# Shaping an antibody interface against a Tautonia response regulator

We start with an antibody Fv modelled against a response regulator transcription factor from Tautonia, or possibly a single domain of it.

The target: MFPHLLLAESDPSLRSILADYFASLGFQVETANDGLDCLDRLRSSQPEVIVIDADLAWGGGDGVLSLIHERQSQVPQAVIAIGTESPERLADRLGLSPQVCLSKPVHPSSLVIRIATQLFTTNLQTANMPAFR

The starting design: VH: EVQLVESGGGLVKPGGSLKLSCAASGFTSSISMESWVRQTPEKRLEWVATIINPFGLIYYPDSVKGRFTISRDNAKNSLYLQMSSLRSEDTAMYYCARLEPRKRRRRPFDYWGQGTSVTVSS VL: EIVLTQSPALMAASPGEKVTITCSVSLSISKSYLFWYQQKSETSPKPWIYGASNLASGVPVRFSGSGSGTSYSLTISSMEAEDAATYYCQQHNIETQTFGGGTKLEIK

The predicted pose of the binder on its target:
């Protein structure tokens, strides 16, 4: 059984590169090209992994992460945020740990390491995902 | 029922080679951390190799790097350890172990096989 | 390099006694990276405690784990004969794994 990954990225070139990369690893990749599309997919599915661009064209990356927080029973096992800001500024803006935030340009292998870390080393006793503060 | 079964151990002379196998059955996830861990005659546990699927991440300790190769056959659901340039300190019981990722409300699993014995002696 | 030091290496306890086994880590680690295994004669290690404090399936509630940073412990509130075994602590992240030297626990 392959894990479901939701990729929210507005840039069609970057979206295609990342989607193809994760598909080659065996993920069931679902893409969203803006924040509204991302929200619709989150309501219709429960991805184990989400990769979200904080610079989505609608400016609602913050809104998507807020919805994930509110739906505690459907929180993904791994959350990664990418954007043009530094990891620290992304983390502060999005309410995330800096360890799950990356500045563009991103190499797909850097995302994989952070996803793997969240999947295998997270303490399951807390109600919050390790990626959220 | 989940199961890990090691095979391929035996007696081998120093400098020799040996390939260990671990057949996995009953597991449902394609995401896994799979490792070889050995237990010396002194009962110390030593990590030897890890592969993390499907990401293609492979790690070795310095003591075996360059001599041992971990690999996987997805069609057979089998894990391998190719050992070369074997030394007397490689004498041990070799276990395969598998860790699946945590589910949202469950702890991850950690499974070990029964082991296969490797003796490196003149 | 992360080194795990278990203490004591060998101990014995009478039925009903409280037992505490310690694992010291040379560098501070997240407790989510700390595991315990039980191994009986002629068998493979069995997962016992995950993430420093979570009991594996089937582990009796008389077992508990605690600790953070550089100091971790496994406790048996009331020793039973079936608890005689060797216990190993382990740290692992996705890149490295290290085991403690083991604590052999015997019944008096």

Every structure and binding effect we discuss is a computed prediction, and none is a laboratory result. HC and LC mark the antibody's heavy and light chains, and residues without either label are the target's. Numbering is sequential along each chain.

The antibody sits against the target's helix from V112 to F120. HC I31, M33, I52, L99 and P101 gather around F120, while HC F55 spans F27, V112, I115, A116 and L119. In CDR-H3, HC R102 and R104 hydrogen-bond to the target's backbone. The light chain meets A116, T121 and N123.

## 1. LC S53Y + LC I94W

Our first mutant, LC S53Y + LC I94W, is expected to hurt binding. LC I94, in CDR-L3, rests against A116, whereas tryptophan lies on I113 and T117 instead. In CDR-L2, the tyrosine gives up serine's faint touch on Q125, and LC S32 also loses N123. The bulky indole may fit this stretch of helix less well, though either edit could be responsible. We keep the starting design.

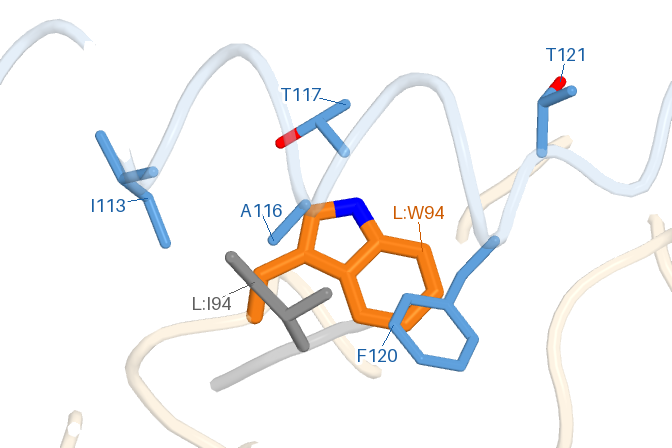
LC I94W beside target I113, A116, T117, F120 and T121, with the old side chain gray, the new one orange and the target's residues blue. Dashes in these pictures mark polar contacts in a single prediction; the description keeps to bonds found in a majority of the models.

## 2. HC F55G + HC R104E

With HC F55G + HC R104E, the modelled interface deteriorates sharply, and the antibody can no longer be placed reliably. Glycine removes the CDR-H2 ring that covers the hydrophobic patch from F27 to L119. Glutamate cannot donate the hydrogen bonds that arginine makes to the backbone of S73 and V75. Either loss could matter, and we keep neither edit.

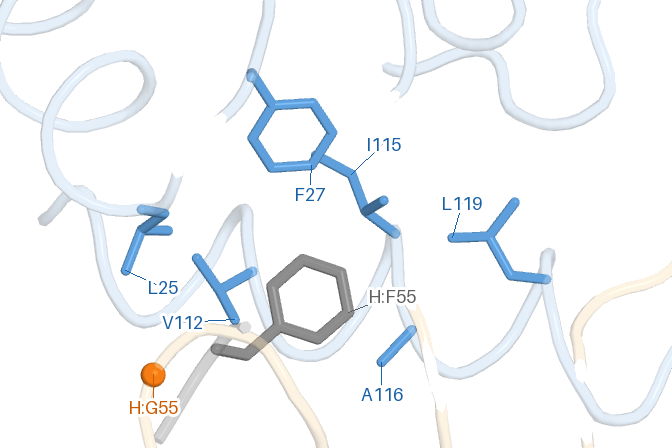
HC F55G, laid onto the earlier design's pose, with target L25, F27, V112, I115, A116 and L119.

## 3. HC P54F + LC K31S

Next comes HC P54F + LC K31S, and the modelled interface improves. The CDR-H2 proline reaches only L25, but phenylalanine spreads across P3, L25, G26 and F27. The CDR-L1 serine just brushes N123, where lysine had no lasting contact. HC P108 gains F120, while HC S30 loses a hydrogen bond to M1 and HC L57 loosens from V112. Burying more nonpolar surface under the ring is the likely benefit, although the edits are not separated. This becomes the best design so far.

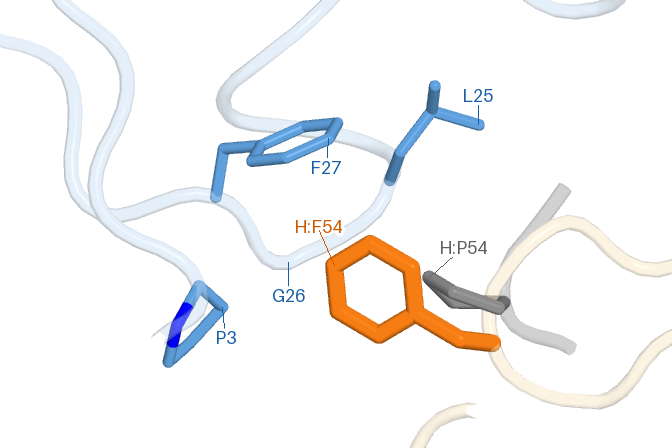
HC P54F with target P3, L25, G26 and F27.

## 4. HC F55V + LC Y50R

HC F55V + LC Y50R is expected to hurt a great deal. Valine retains only F27 from the phenylalanine's broad footprint, giving up the helix. In the light-chain framework, tyrosine's packing against T122 becomes a glancing arginine contact with L124. HC F54 also loses G26, and HC I31 loses L119. Valine is hydrophobic but probably too short to span the patch, so we stay with mutant 3.

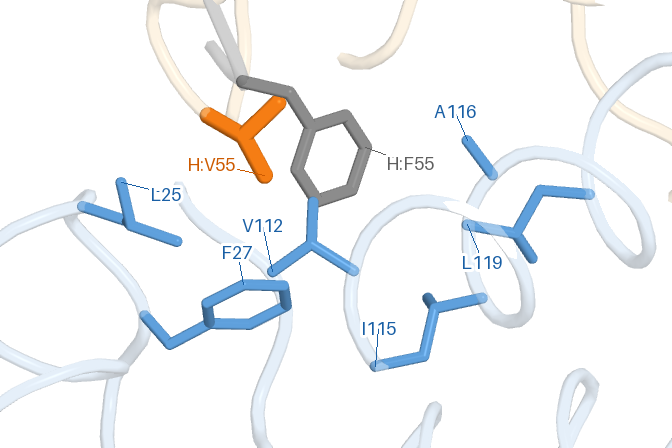
HC F55V with target L25, F27, V112, I115, A116 and L119.

## 5. HC I31L + HC L57I

Two isomer swaps, HC I31L + HC L57I, make the modelled interface deteriorate. In CDR-H1, leucine keeps F120 but drops L119, and in CDR-H2 isoleucine only grazes V112. The effects spread: HC I52 loses F120, and HC F55 loses I115 and L119. Moving a branch point seems enough to unsettle neighbouring side chains, even with hydrophobicity preserved. Both edits are dropped.

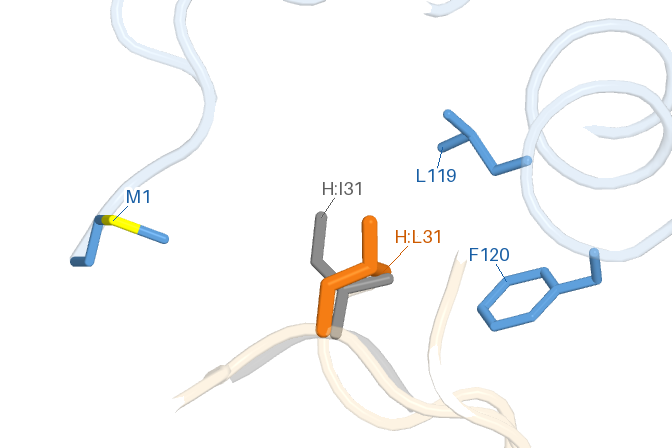
HC I31L with target M1, L119 and F120.

## 6. HC M33L + HC K103R

HC M33L + HC K103R is expected to make little difference. Leucine meets F120 just as the CDR-H1 methionine does, and arginine, like the CDR-H3 lysine, only skims Q77. HC P108 loses F120 without an evident net cost. Each replacement appears to do its predecessor's job, and the best design so far stands.

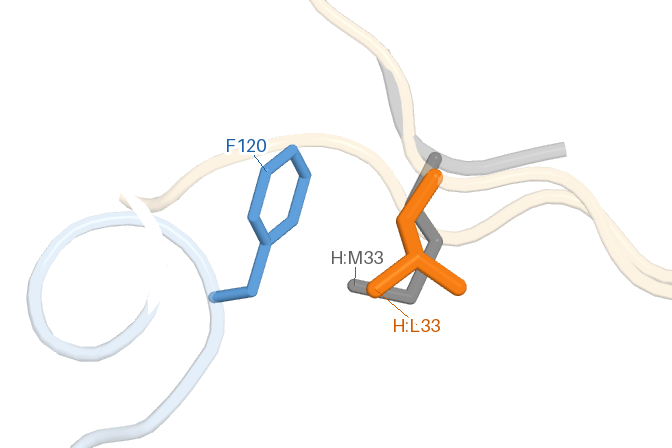
HC M33L next to target F120.

## 7. HC L57I + LC I94T

For HC L57I + LC I94T, the modelled interface deteriorates badly. The pose shifts, and HC I57 now lies against V112 and I113. But the smaller, more polar LC T94 abandons A116 and T117, while HC R102 leaves Q77 for T121. Losing a hydrophobic support on the helix may let the antibody slide, though HC L57I has now appeared in two unfavorable mutants. We take neither edit.

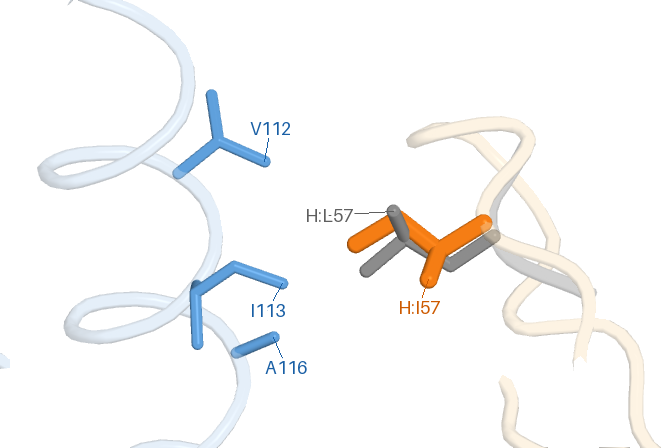
HC L57I with target V112, I113 and A116.

## 8. HC M33A + LC N93R

We turn to HC M33A + LC N93R, which is expected to hurt severely. Alanine still touches F120, but HC I52 no longer does. Neither residue at LC 93, in CDR-L3, engages the target consistently. Since leucine is tolerated at HC 33, alanine may leave too little bulk around F120. The contacts do not fully explain so large a drop, and we discard the pair.

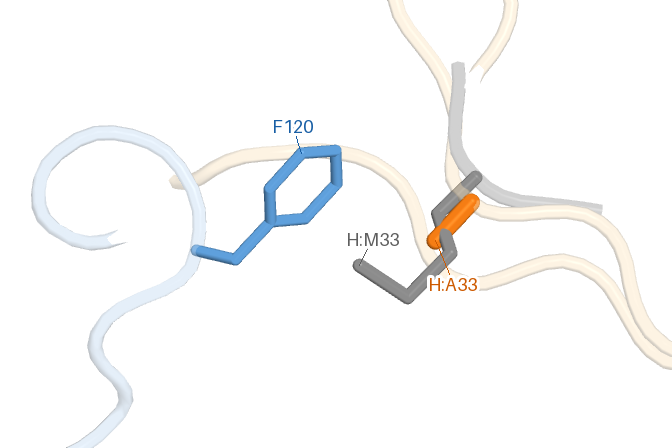
HC M33A next to target F120.

## 9. HC M33L + HC R105N

With HC M33L + HC R105N, the modelled interface holds about level. Leucine again maintains the contact with F120, although HC I31 loses L119. The CDR-H3 arginine only flicks past Q72, so little seems lost when asparagine fails to reach the target. Mutant 3 remains the best design so far.

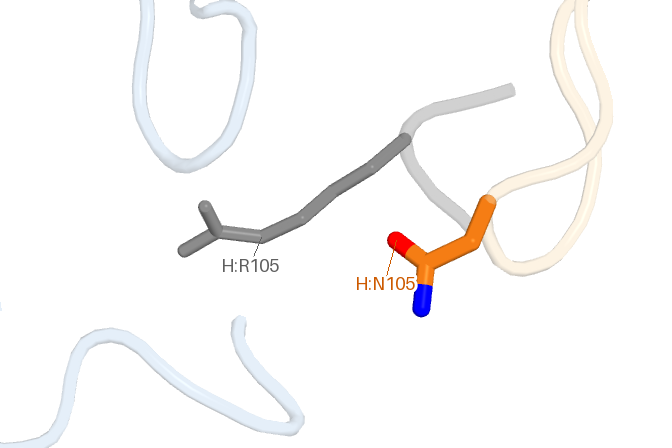
HC R105N, with the old binder laid onto the new pose and no target residue near enough to draw.

## 10. HC L57F + HC R102L

HC L57F + HC R102L is expected to hurt. Phenylalanine makes fuller contact with V112 and I113. At HC 102, leucine keeps the main-chain hydrogen bond to L119 and settles against T121 and T122, but cannot replace arginine's side-chain bonds to the backbone of Q77 and Q118. LC I94 also loses A116. The added packing apparently does not repay these losses, and the edits are set aside.

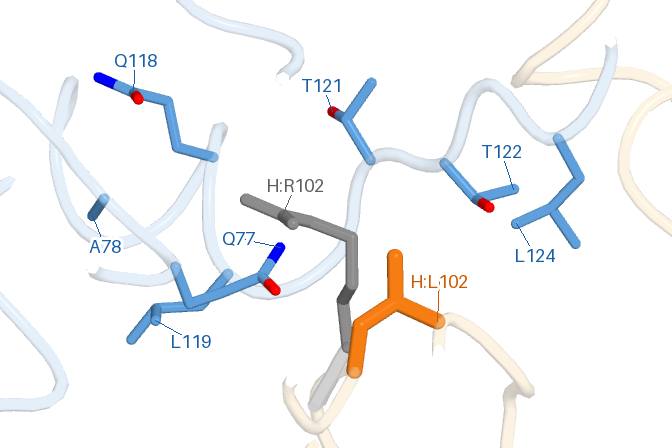
HC R102L among target Q77, A78, Q118, L119, T121, T122 and L124.

## 11. HC S30I + HC R107P

Now we take HC S30I + HC R107P, a pair that is expected to help. In CDR-H1, serine only brushes M1, whereas isoleucine nestles against F2, a natural partner for a nonpolar side chain. Proline keeps arginine's light touch on T122 and might stiffen CDR-H3. LC Y33 also gains T117. We cannot divide the credit, and both edits join the best design so far.

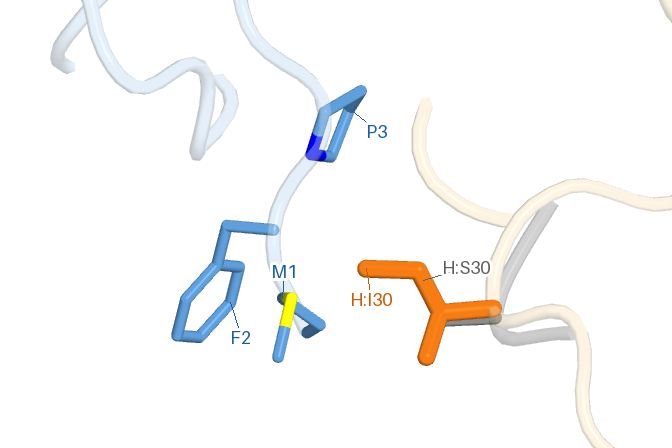
HC S30I with target M1, F2 and P3.

## 12. HC F55R + HC R104Q

The modelled interface deteriorates steeply with HC F55R + HC R104Q. Arginine leaves the hydrophobic patch, lying against F2 and forming a main-chain hydrogen bond with L25. HC I30 loses F2, HC F54 loses G26, and HC R102 stops packing against L119. HC 104 makes only marginal contacts before and after, which points to HC 55 as the likelier cause: a charged group is ill suited to this oily surface. We stay with mutant 11.

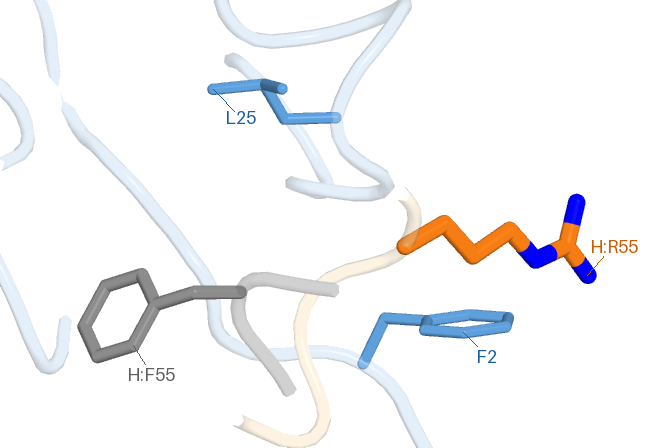
HC F55R with target F2 and L25, the old binder laid onto the new pose.

## 13. HC I30N + HC P107I

HC I30N + HC P107I is expected to hurt binding. Polar asparagine only skims M1 and F2, where isoleucine sat firmly against F2. HC I107 picks up L124, but LC Y50 loses T122. This fits a preference for a hydrophobe at HC 30, yet both positions from mutant 11 change again, so the proline may matter too. We retain HC I30 and P107.

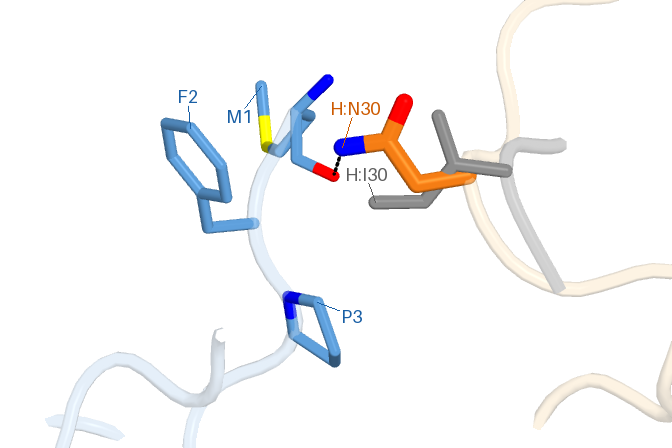
HC I30N with target M1, F2 and P3.

## 14. HC N53D + HC G56K

With HC N53D + HC G56K, both in CDR-H2, the modelled interface improves. Aspartate, like asparagine, stays clear of the target, and lysine adds only a faint touch on L25. HC P108 actually loses T121 and T122. The contacts do not explain the gain, though the edits may influence the loop that presents HC F54 and F55. We carry both forward.

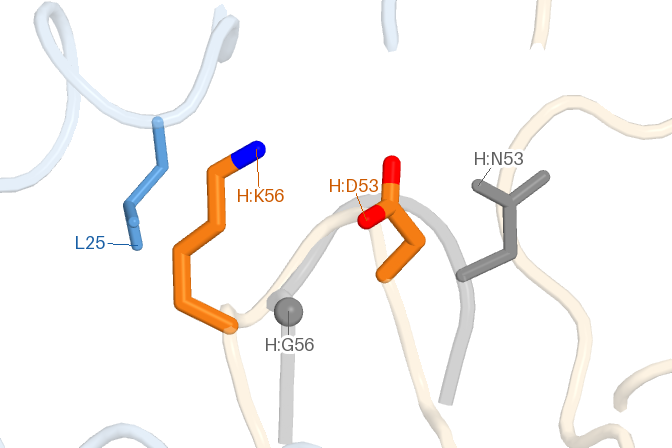
HC G56K and HC N53D near target L25.

## 15. HC F54Y + LC Y33P

Under HC F54Y + LC Y33P, the modelled interface deteriorates. Tyrosine preserves the ring's contacts with P3, L25, G26 and F27, and adds hydrogen bonds to the backbone of G26 and F27. In CDR-L1, however, proline gives up T117 and only grazes T121. That lost packing is a plausible cause, although burying a hydroxyl also has a price. Neither edit is adopted.

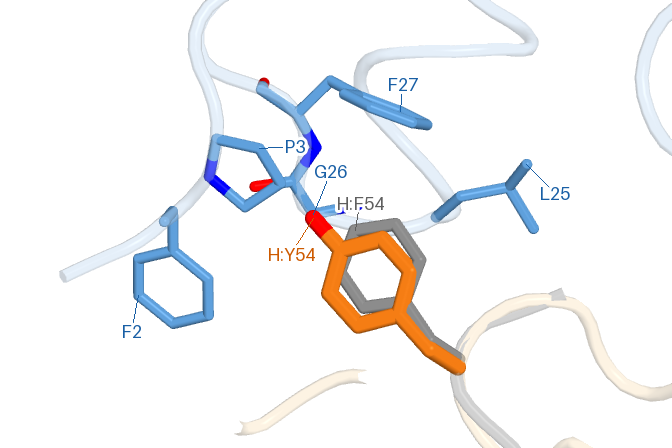
HC F54Y with target F2, P3, L25, G26 and F27.

## 16. HC I31V + HC R105N

HC I31V + HC R105N is expected to leave binding about the same. The shorter valine holds P3 but falls short of L119 and F120, and asparagine loses a faint contact with S73. Other side chains around F120 may be enough to cover for the missing methyl group. The best design so far is unchanged.

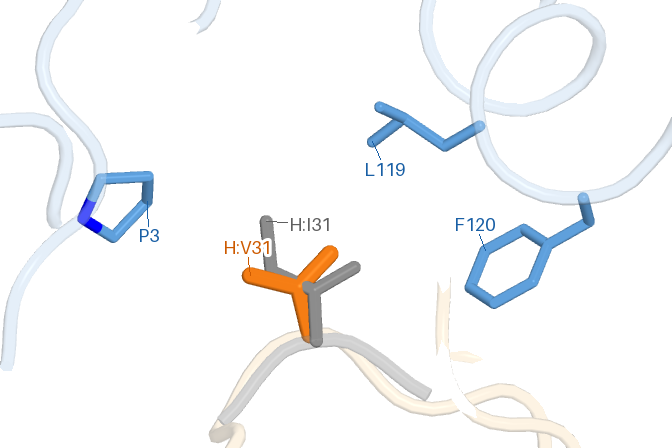
HC I31V with target P3, L119 and F120.

## What this target wants

The overall best is mutant 14, carrying HC S30I + N53D + P54F + G56K + R107P and LC K31S. Its interface is confidently modelled and is predicted to be far better than the starting one.

The final design: VH: EVQLVESGGGLVKPGGSLKLSCAASGFTSIISMESWVRQTPEKRLEWVATIIDFFKLIYYPDSVKGRFTISRDNAKNSLYLQMSSLRSEDTAMYYCARLEPRKRRRPPFDYWGQGTSVTVSS VL: EIVLTQSPALMAASPGEKVTITCSVSLSISSSYLFWYQQKSETSPKPWIYGASNLASGVPVRFSGSGSGTSYSLTISSMEAEDAATYYCQQHNIETQTFGGGTKLEIK

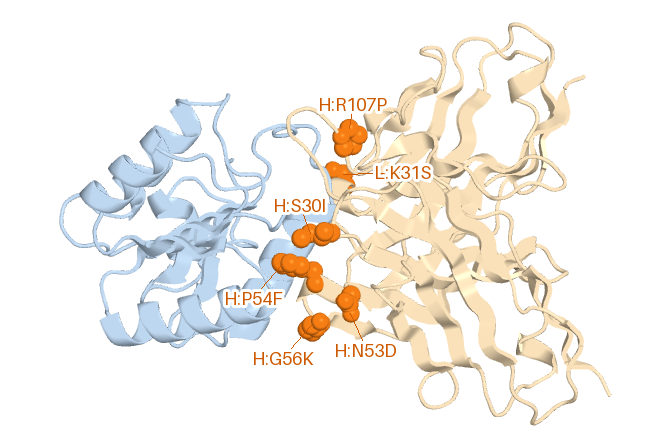
The whole final complex, with the target pale blue, the binder pale orange and the side chains that differ from the start as orange spheres.

The predictions favor broad hydrophobic coverage of the helix and the N-terminal surface beside it. HC F55 bridges F27 and the helix, HC F54 covers P3 and L25 through F27, and HC I30 meets M1 and F2. F120 is best kept surrounded by nonpolar side chains at HC 31, 33, 52, 99 and 101, with valine tolerated at HC 31 and leucine at HC 33.

Around this core, the models favor arginine at HC 102 for hydrogen bonds to the target's backbone, isoleucine at LC 94 against A116, and tyrosine at LC 33 against T117 and T121. HC D53, K56 and P107 and LC S31 belong to the favored design without a clear contact role, while HC 103 and 105 appear more forgiving.

The predictions argue against a small or charged residue at HC 55, alanine at HC 33, and polar replacements at HC 30 or LC 94. They also caution against trading established contacts for new ones elsewhere. Because every mutant combines edits, these preferences remain inferences, best supported at HC 55, where every replacement accompanies a large predicted loss.